# Side-chain variants of a minibinder against RecO

The site on RecO, a DNA repair protein from Bacteroidota, poses a mixed chemical problem: a binder must cover nonpolar side chains on neighboring helices while accommodating the acidic and basic residues around them. The starting point was a 67-residue helical minibinder.

Target sequence: MLHKTQGVVFRFTKYGETSIIVTIFTTLFGIQSYIVNGVRSKSLKSKIALYQPLTLLDLVVYYKENASIKRIKELKCLHPYQTVTSDIRKSSIAMFIAEILNKTVKEESHAQELCDFIITSMIILDTHEKTENFHLIFLLKLSRYLGFGAQFVNEVLGGRFTDEAIEKIIDQLIKADYTDVISMTIAQRREILELLVSFYADHVETIGELKSLAVLREIVS

Starting binder sequence: SNEEKVEKLKEEYEKLKKIYEEKGENNPGAQDVFTFLLRVVKFRLTSDDAIRVFDILLKILDKILNQ

Here is the predicted structure of the unmutated complex.
């Protein structure tokens, strides 16, 4: 049976000679795996760009509950990125977001609200000029959808110590929308990022080493 | 000069690309880093920020492949 849904690409892997298995987080069905035939062949190679991580898609899919790998009938790009793919700071934030999502969003996660949040957040990242705090606010907002959101700074800190200035900034970030201006130094931004990663590590066993953290720490400051 | 830095980084990229193709394509972490390297090379290796990200990504890939 055919269904229309929106989705966010999480990853793909090679399958056979010309195909891929793409993992898409869909509003209707949560995390789904789709086979896409021929996309690595010469005639269709240009379409592999539609399956890059964090691509936002409108989909028409075949759904069969007992099939672990499904098929896509139609897709189009829901939001062609304007700046995320051409601005190195935004690309670095997006790499971090993709890594976080792949390690935290589970197959049993409640799909519609979380998927809508991810879509809206990526559109904001793409369309807004001031994004130096985007990843910090994203982590705090995402944690609410993952079930461990914080209302108070001490919940983020988890028994770790920091100075009062950092605590005040974290309190502001907890309450912030993406467009809010929250001043901090480069050193403060780096420390807050480390504290938020530690906050995630306290609640998510699969978080492991975040490879994108080195990039993000160096470029978004 | 930036031209000298880019040339050295491209040499390192070619070395790691060969290692990646030999033993890294089935490692999801290596795959993610290499995919981003390709994007950076294609579009933005003309700015200081892009060169800096490229250098960082090469170091990450080297660590993954030569662990």
């Amino acid at each position: 049976m055919l269904h229309k849904t929106q989705g966010v690409v999480f990853r793909f892997t090679k399958y056979g000679e010309t195909s891929i298995i793409v993992t898409i987080f869909t509003t209707l069905f949560g995390i789904q795996s789709y086979i896409v035939n021929g996309v690595r062949s010469k005639s269709l190679k240009s379409k592999i760009a539609l399956y890059q991580p964090l691509t936002l898609l409108d989909l028409v899919v075949y759904y069969k509950e007992n099939a672990s790998i499904k098929r896509i009938k139609e897709l189009k790009c829901l939001h062609p990125y304007q700046t995320v793919t051409s601005d190195i700071r935004k690309s670095s934030i997006a790499m971090f977001i993709a890594e976080i999502l792949n390690k935290t969003v589970k197959e049993e996660s409640h799909a519609q609200e979380l998927c809508d949040f991810i879509i809206t957040s990526m559109i904001i990242l793409d369309t807004h000029e001031k994004t130096e705090n985007f990843h910090l606010i994203f982590l705090l907002k995402l944690s609410r959808y993952l079930g461990f959101g914080a209302q108070f700074v001490n919940e983020v800190l988890g028994g770790r110590f920091t100075d009062e200035a950092i605590e005040k900034i974290i309190d502001q970030l907890i309450k912030a929308d993406y467009t809010d201006v929250i001043s901090m130094t480069i050193a403060q931004r780096r420390e807050i990022l480390e504290l938020l990663v530690s906050f995630y590590a306290d609640h998510v066993e699969t978080i492991g080493e975040l490879k994108s953290l080195a990039v993000l720490r160096e470029i978004v400051s | 000069s930036n031209e000298e830095k880019v040339e050295k980084l491209k040499e390192e990229y070619e070395k790691l690309k060969k290692i990646y193709e030999e033993k890294g394509e089935n490692n999801p972490g290596a795959q993610d880093v290499f995919t981003f390297l390709l994007r950076v090379v294609k579009f933005r290796l003309t700015s200081d920020d892009a060169i800096r990200v490229f250098d960082i990504l090469l170091k990450i890939l080297d660590k993954i492949l030569n662990q």

Nothing was measured experimentally; every structure and outcome here was a computational prediction.

## 1. F36W/V53K

In binder helix 2, F36 lay against target S91, S92 and M95, while V53 in helix 3 met target I88, V215 and I219. Predicted binding was far weaker with both replaced, and the starting design remained the current lead. The variant could not be placed reliably on the target. Burying a lysine or crowding in a tryptophan could each have been responsible.

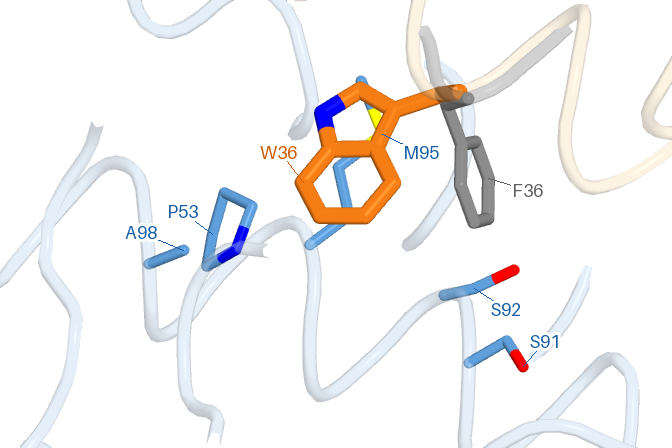
F36W laid onto the earlier pose near target S91, S92 and M95, with the old side chain gray, the new one orange and target residues blue. Here and below, any dashes link polar atoms that lie close in one sampled model; the text goes by what most predictions agree on, which may be fewer bonds.

## 2. D32I/K63E

Binder D32 in helix 2 had no stable partner, and K63 in helix 3 formed a salt bridge with target E209. The modelled interface improved, and both changes were kept. I32 reached target A98, E63 paired with target K211 despite lying near E209, and binder V33 gained contact with target M95. Added nonpolar burial and the new charge pair were both plausible contributors.

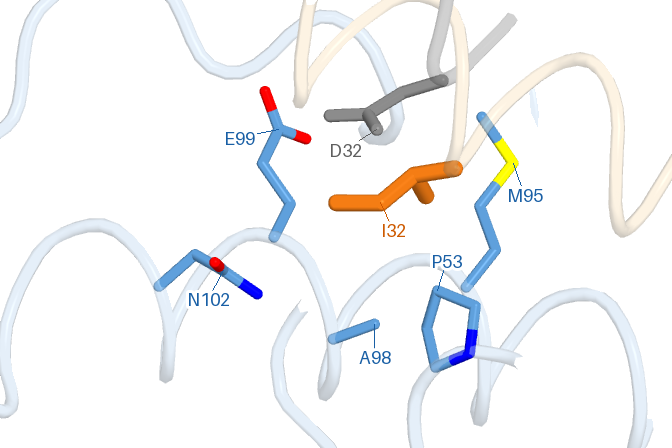
D32I beside target M95, A98 and E99.

## 3. V40A/A50L

V40 in binder helix 2 made no consistent target contact, and A50 in helix 3 only grazed target I88. The pair produced a predicted loss and was dropped. L50 rested against I88, while A40 remained unengaged. The leucine may have been too bulky, or the alanine may have loosened the binder's own packing.

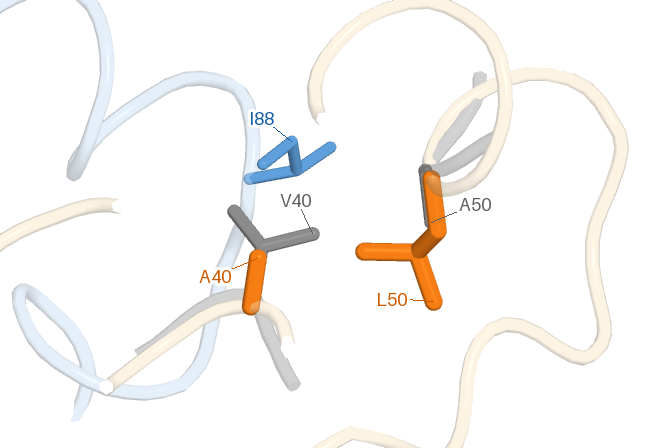
V40A and A50L around target I88.

## 4. V53F/L57I

On binder helix 3, V53 contacted target I88, V215 and I219, and L57 contacted M95 and V215. Predicted binding was essentially unchanged, so the current lead stood. Both replacements kept those partners, and F53 added target S92. Elsewhere, binder I32 reached target P53 and R52 hydrogen-bonded to the backbone of target E218, but binder V33 left M95. These shifts may have offset one another.

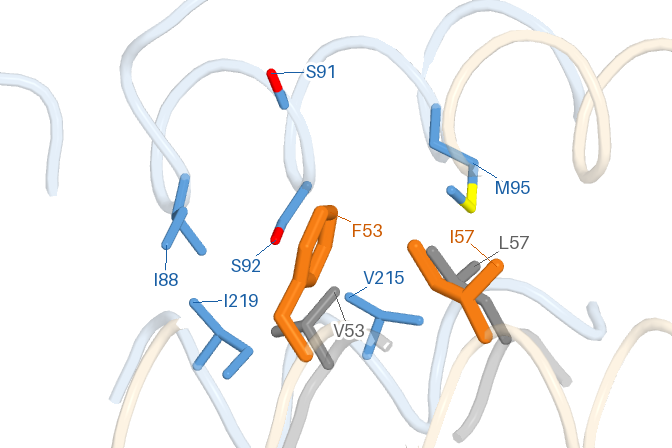
V53F and L57I among target I88, M95, V215 and I219.

## 5. F36Y

In the current lead, F36 sat against target S91, A94 and M95. Tyrosine was predicted to weaken binding and was not retained. Its ring touched the same residues, so the contacts did not explain the loss. One possibility is that the added hydroxyl was buried without a hydrogen-bond partner.

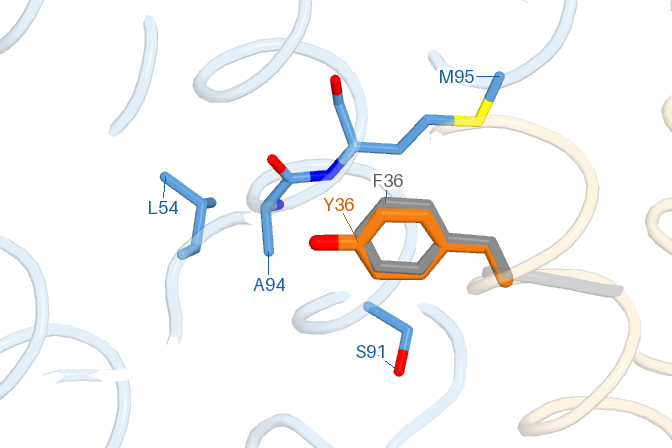
F36Y next to target S91, A94 and M95.

## 6. R52K

R52 in binder helix 3 lay along target E218 and formed a salt bridge with it. The modelled interface held level with lysine, and arginine stayed. K52 only brushed E218, suggesting that this ion pair contributed little, as is common where water competes for the charges.

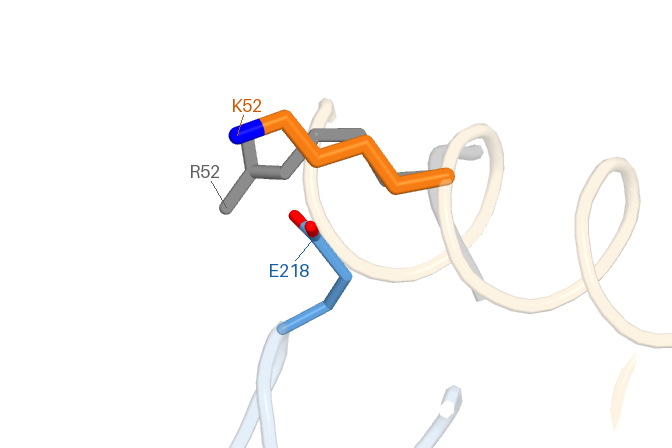
R52K opposite target E218.

## 7. T35H

Binder T35 in helix 2 hydrogen-bonded to target Q52 and leaned on Q52 and P53. Histidine made no appreciable difference to predicted binding and was not adopted. It reproduced the same interactions, so either polar side chain apparently served here.

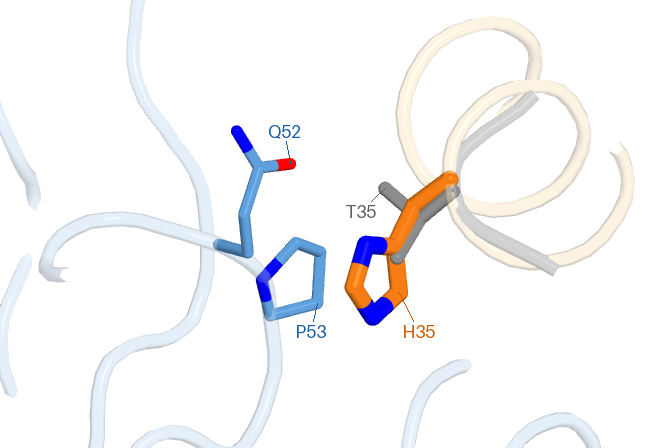
T35H alongside target Q52 and P53.

## 8. P28T/D49K

P28 in binder helix 2 touched target R11, while D49 in helix 3 formed a salt bridge with target R89 and contacted I219. Predicted binding was stronger, and this variant became the current lead. T28 kept R11 and added target N102. K49 hydrogen-bonded to the backbone of I219 but placed a positive charge near R89, and binder V53 lost contact with target V215. The new interactions seemingly outweighed the lost salt bridge, although neither change could be credited separately.

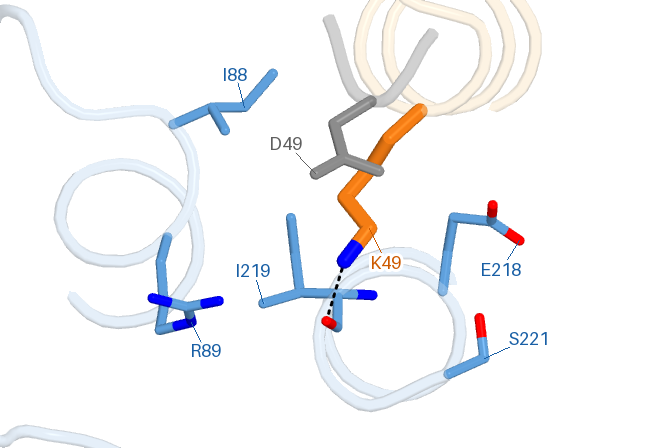
D49K near target R89, I219 and S221.

## 9. T28V

Binder T28 rested against target R11 and N102. Valine, similar in shape but lacking a hydroxyl, was neutral in the prediction, and threonine remained. V28 had the same partners, which suggested that the hydroxyl was dispensable.

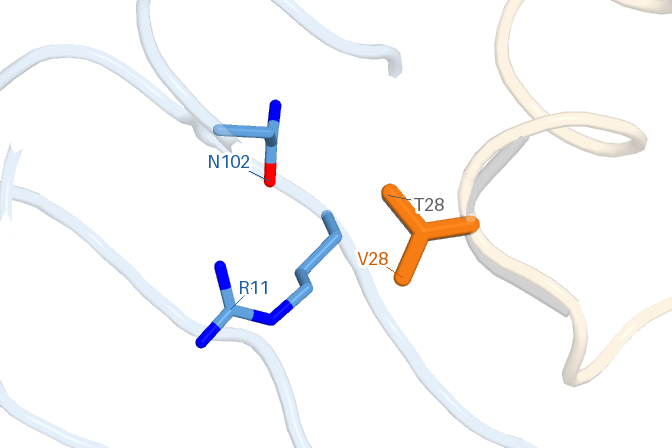
T28V with target R11 and N102.

## 10. F43R

F43, in the loop between binder helices 2 and 3, contacted target S86. With arginine, predicted binding stayed about the same, and the current lead was unchanged. R43 hydrogen-bonded to the S86 backbone and lay against S86 and I88, perhaps just compensating for the missing aromatic ring.

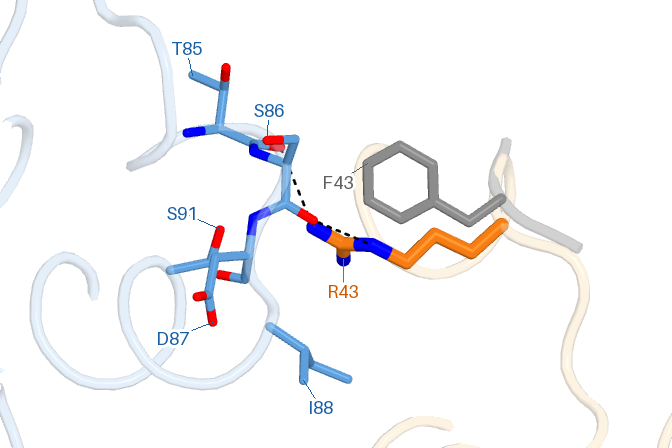
F43R by target S86, D87 and I88.

## 11. G29D

G29, early in binder helix 2, had no persistent contact with the target. Aspartate brought a predicted gain and was carried forward. D29 formed salt bridges with target K103 and K211 and nestled against the latter. Pairing with these lysines probably outweighed the nearby negative charge of target E99, along with the loss of binder E63's bridge to K211 and binder K49's hydrogen bond to target I219.

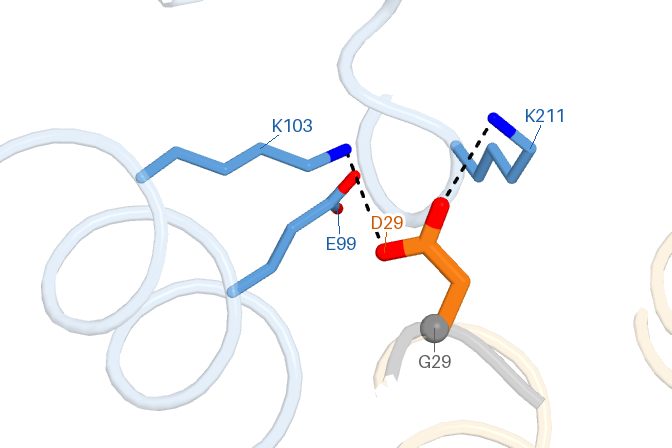
G29D among target E99, K103 and K211.

## 12. I60F

I60 in binder helix 3 lay against target K211. The modelled interface deteriorated sharply, and the change was discarded. F60 touched K211 and target A214, but binder D29 lost its bridge to target K103 and its close packing with K211, and binder V33 separated from target M95. The larger ring likely disturbed the arrangement around K211.

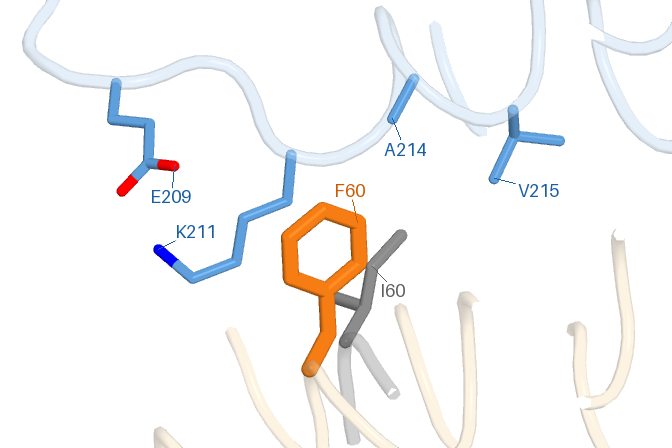
I60F beside target K211 and A214.

## 13. V53I/I60F

In the current lead, V53 contacted target I88, E218 and I219, and I60 contacted K211. Together the changes gave a large predicted loss, and neither was kept. I53 retained the valine's partners, while F60 again reached target A214 and binder D29 lost the same interactions as before. Because I60F alone had a similar effect, it was the probable cause, with no evident rescue by isoleucine at 53.

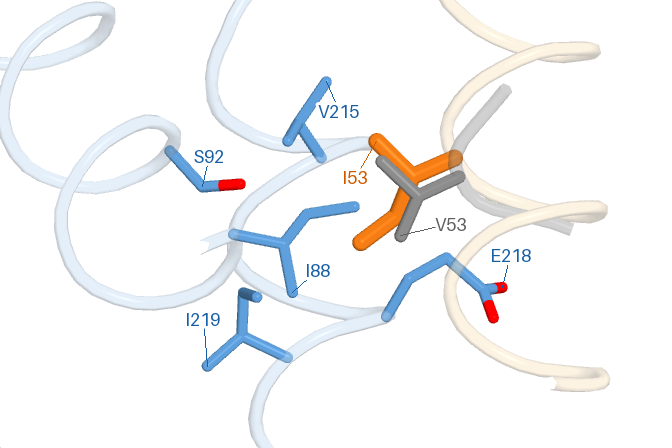
V53I near target I88, E218 and I219.

## 14. F43W

The binder's loop residue F43 now lay across target T85, S86 and I88. Tryptophan was predicted to strengthen binding and entered the current lead. W43 contacted S86 and I88 without gaining a partner, so the contacts alone did not account for the result. Its broader ring may have covered this patch more fully than phenylalanine or arginine.

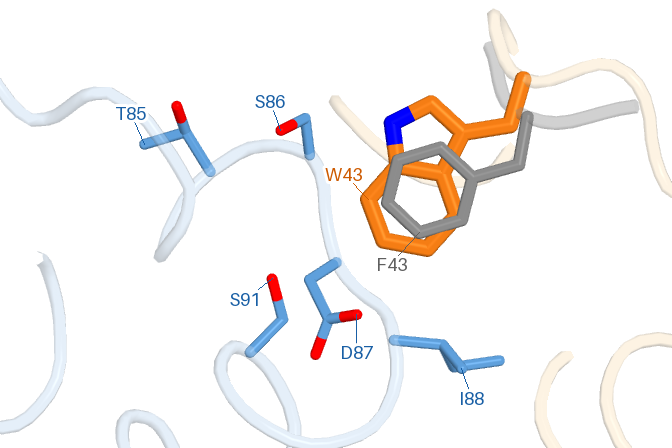
F43W over target T85, S86 and I88.

## 15. Q31F/V33L

In binder helix 2, Q31 hydrogen-bonded to the backbone of target F12 and touched F12 and P53, while V33 met target M95. Predicted binding was much weaker, and both changes were dropped. F31 added target R11 but could not make the hydrogen bond, and L33 extended to target K211. Binder I32 shifted from target M95 and E99 toward N102, and binder T35 lost its hydrogen bond to target Q52. A missing polar anchor, extra bulk or both may have unseated the helix.

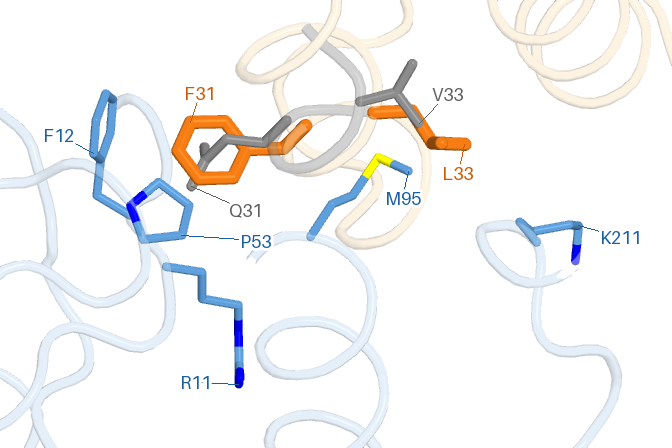
Q31F and V33L with target F12, P53, M95 and K211.

## 16. A50V

Binder A50 made only glancing contact with target I88. Valine left the modelled interface about as good as before, and alanine was retained. V50 engaged I88 more fully, but binder V53 lost contact with target E218. As with the leucine in trial 3, reaching I88 from here brought no evident benefit.

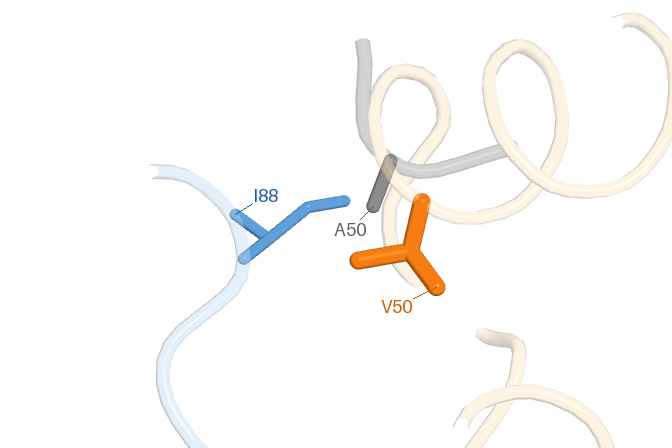
A50V next to target I88.

## 17. W43M/L57A

Binder W43 covered target S86 and I88, and L57 in helix 3 contacted target M95 and V215. The combination yielded a predicted gain and became the current lead. M43 spanned target S86, D87 and I88, whereas A57 scarcely reached V215. Binder F36 gained I88 and V215, and binder V40 gained I88, although T35 lost its hydrogen bond to target Q52. Smaller side chains may have let helix 2 settle closer, but the changes were not tested apart.

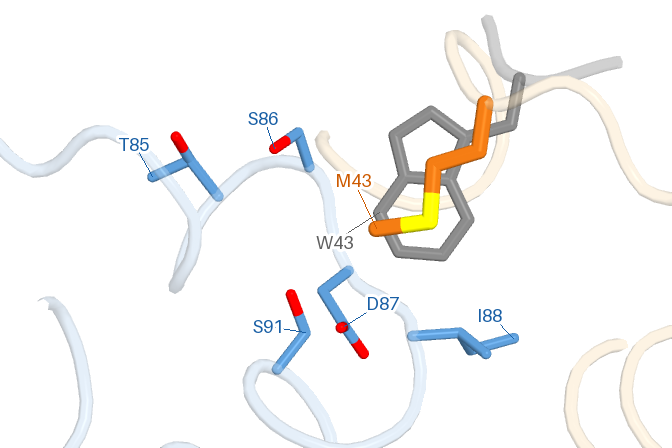
W43M along target S86, D87 and I88.

## The best design

The variant from trial 17 ranked highest, with predicted binding far stronger than that of the start and a confidently modelled interface. Relative to the start, it carried P28T/G29D/D32I/F43M/D49K/L57A/K63E.

Final binder sequence: SNEEKVEKLKEEYEKLKKIYEEKGENNTDAQIVFTFLLRVVKMRLTSDKAIRVFDIALKILDEILNQ

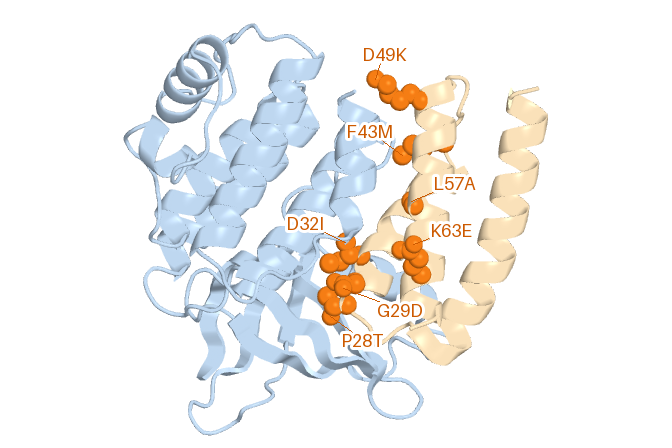
The final complex, with the target pale blue, the binder pale orange and side chains that differ from the start as orange spheres.

## What the predictions favor against RecO

The predictions favored a nonpolar center. Binder I32, V33 and F36 gathered around target M95, while F36, V40, V53 and I56 covered the patch formed by target I88, V215 and I219. Phenylalanine was preferred to tyrosine at 36. At binder position 43, tryptophan suited the surface around target S86 and I88, as did methionine when accompanied by alanine at 57.

At the rim, the models favored aspartate at binder position 29, between target K103 and K211, and isoleucine at 60. The best design also kept binder Q31's hydrogen bond to the target backbone. Binder positions 28, 35 and 52 each tolerated a chemically related substitute, and a salt bridge to target R89 was not required.

The predictions argued against phenylalanine at 60 and against the pairs F36W/V53K, V40A/A50L and Q31F/V33L. Larger side chains often reached new target residues without improving predicted binding, particularly when neighboring interactions were lost in exchange.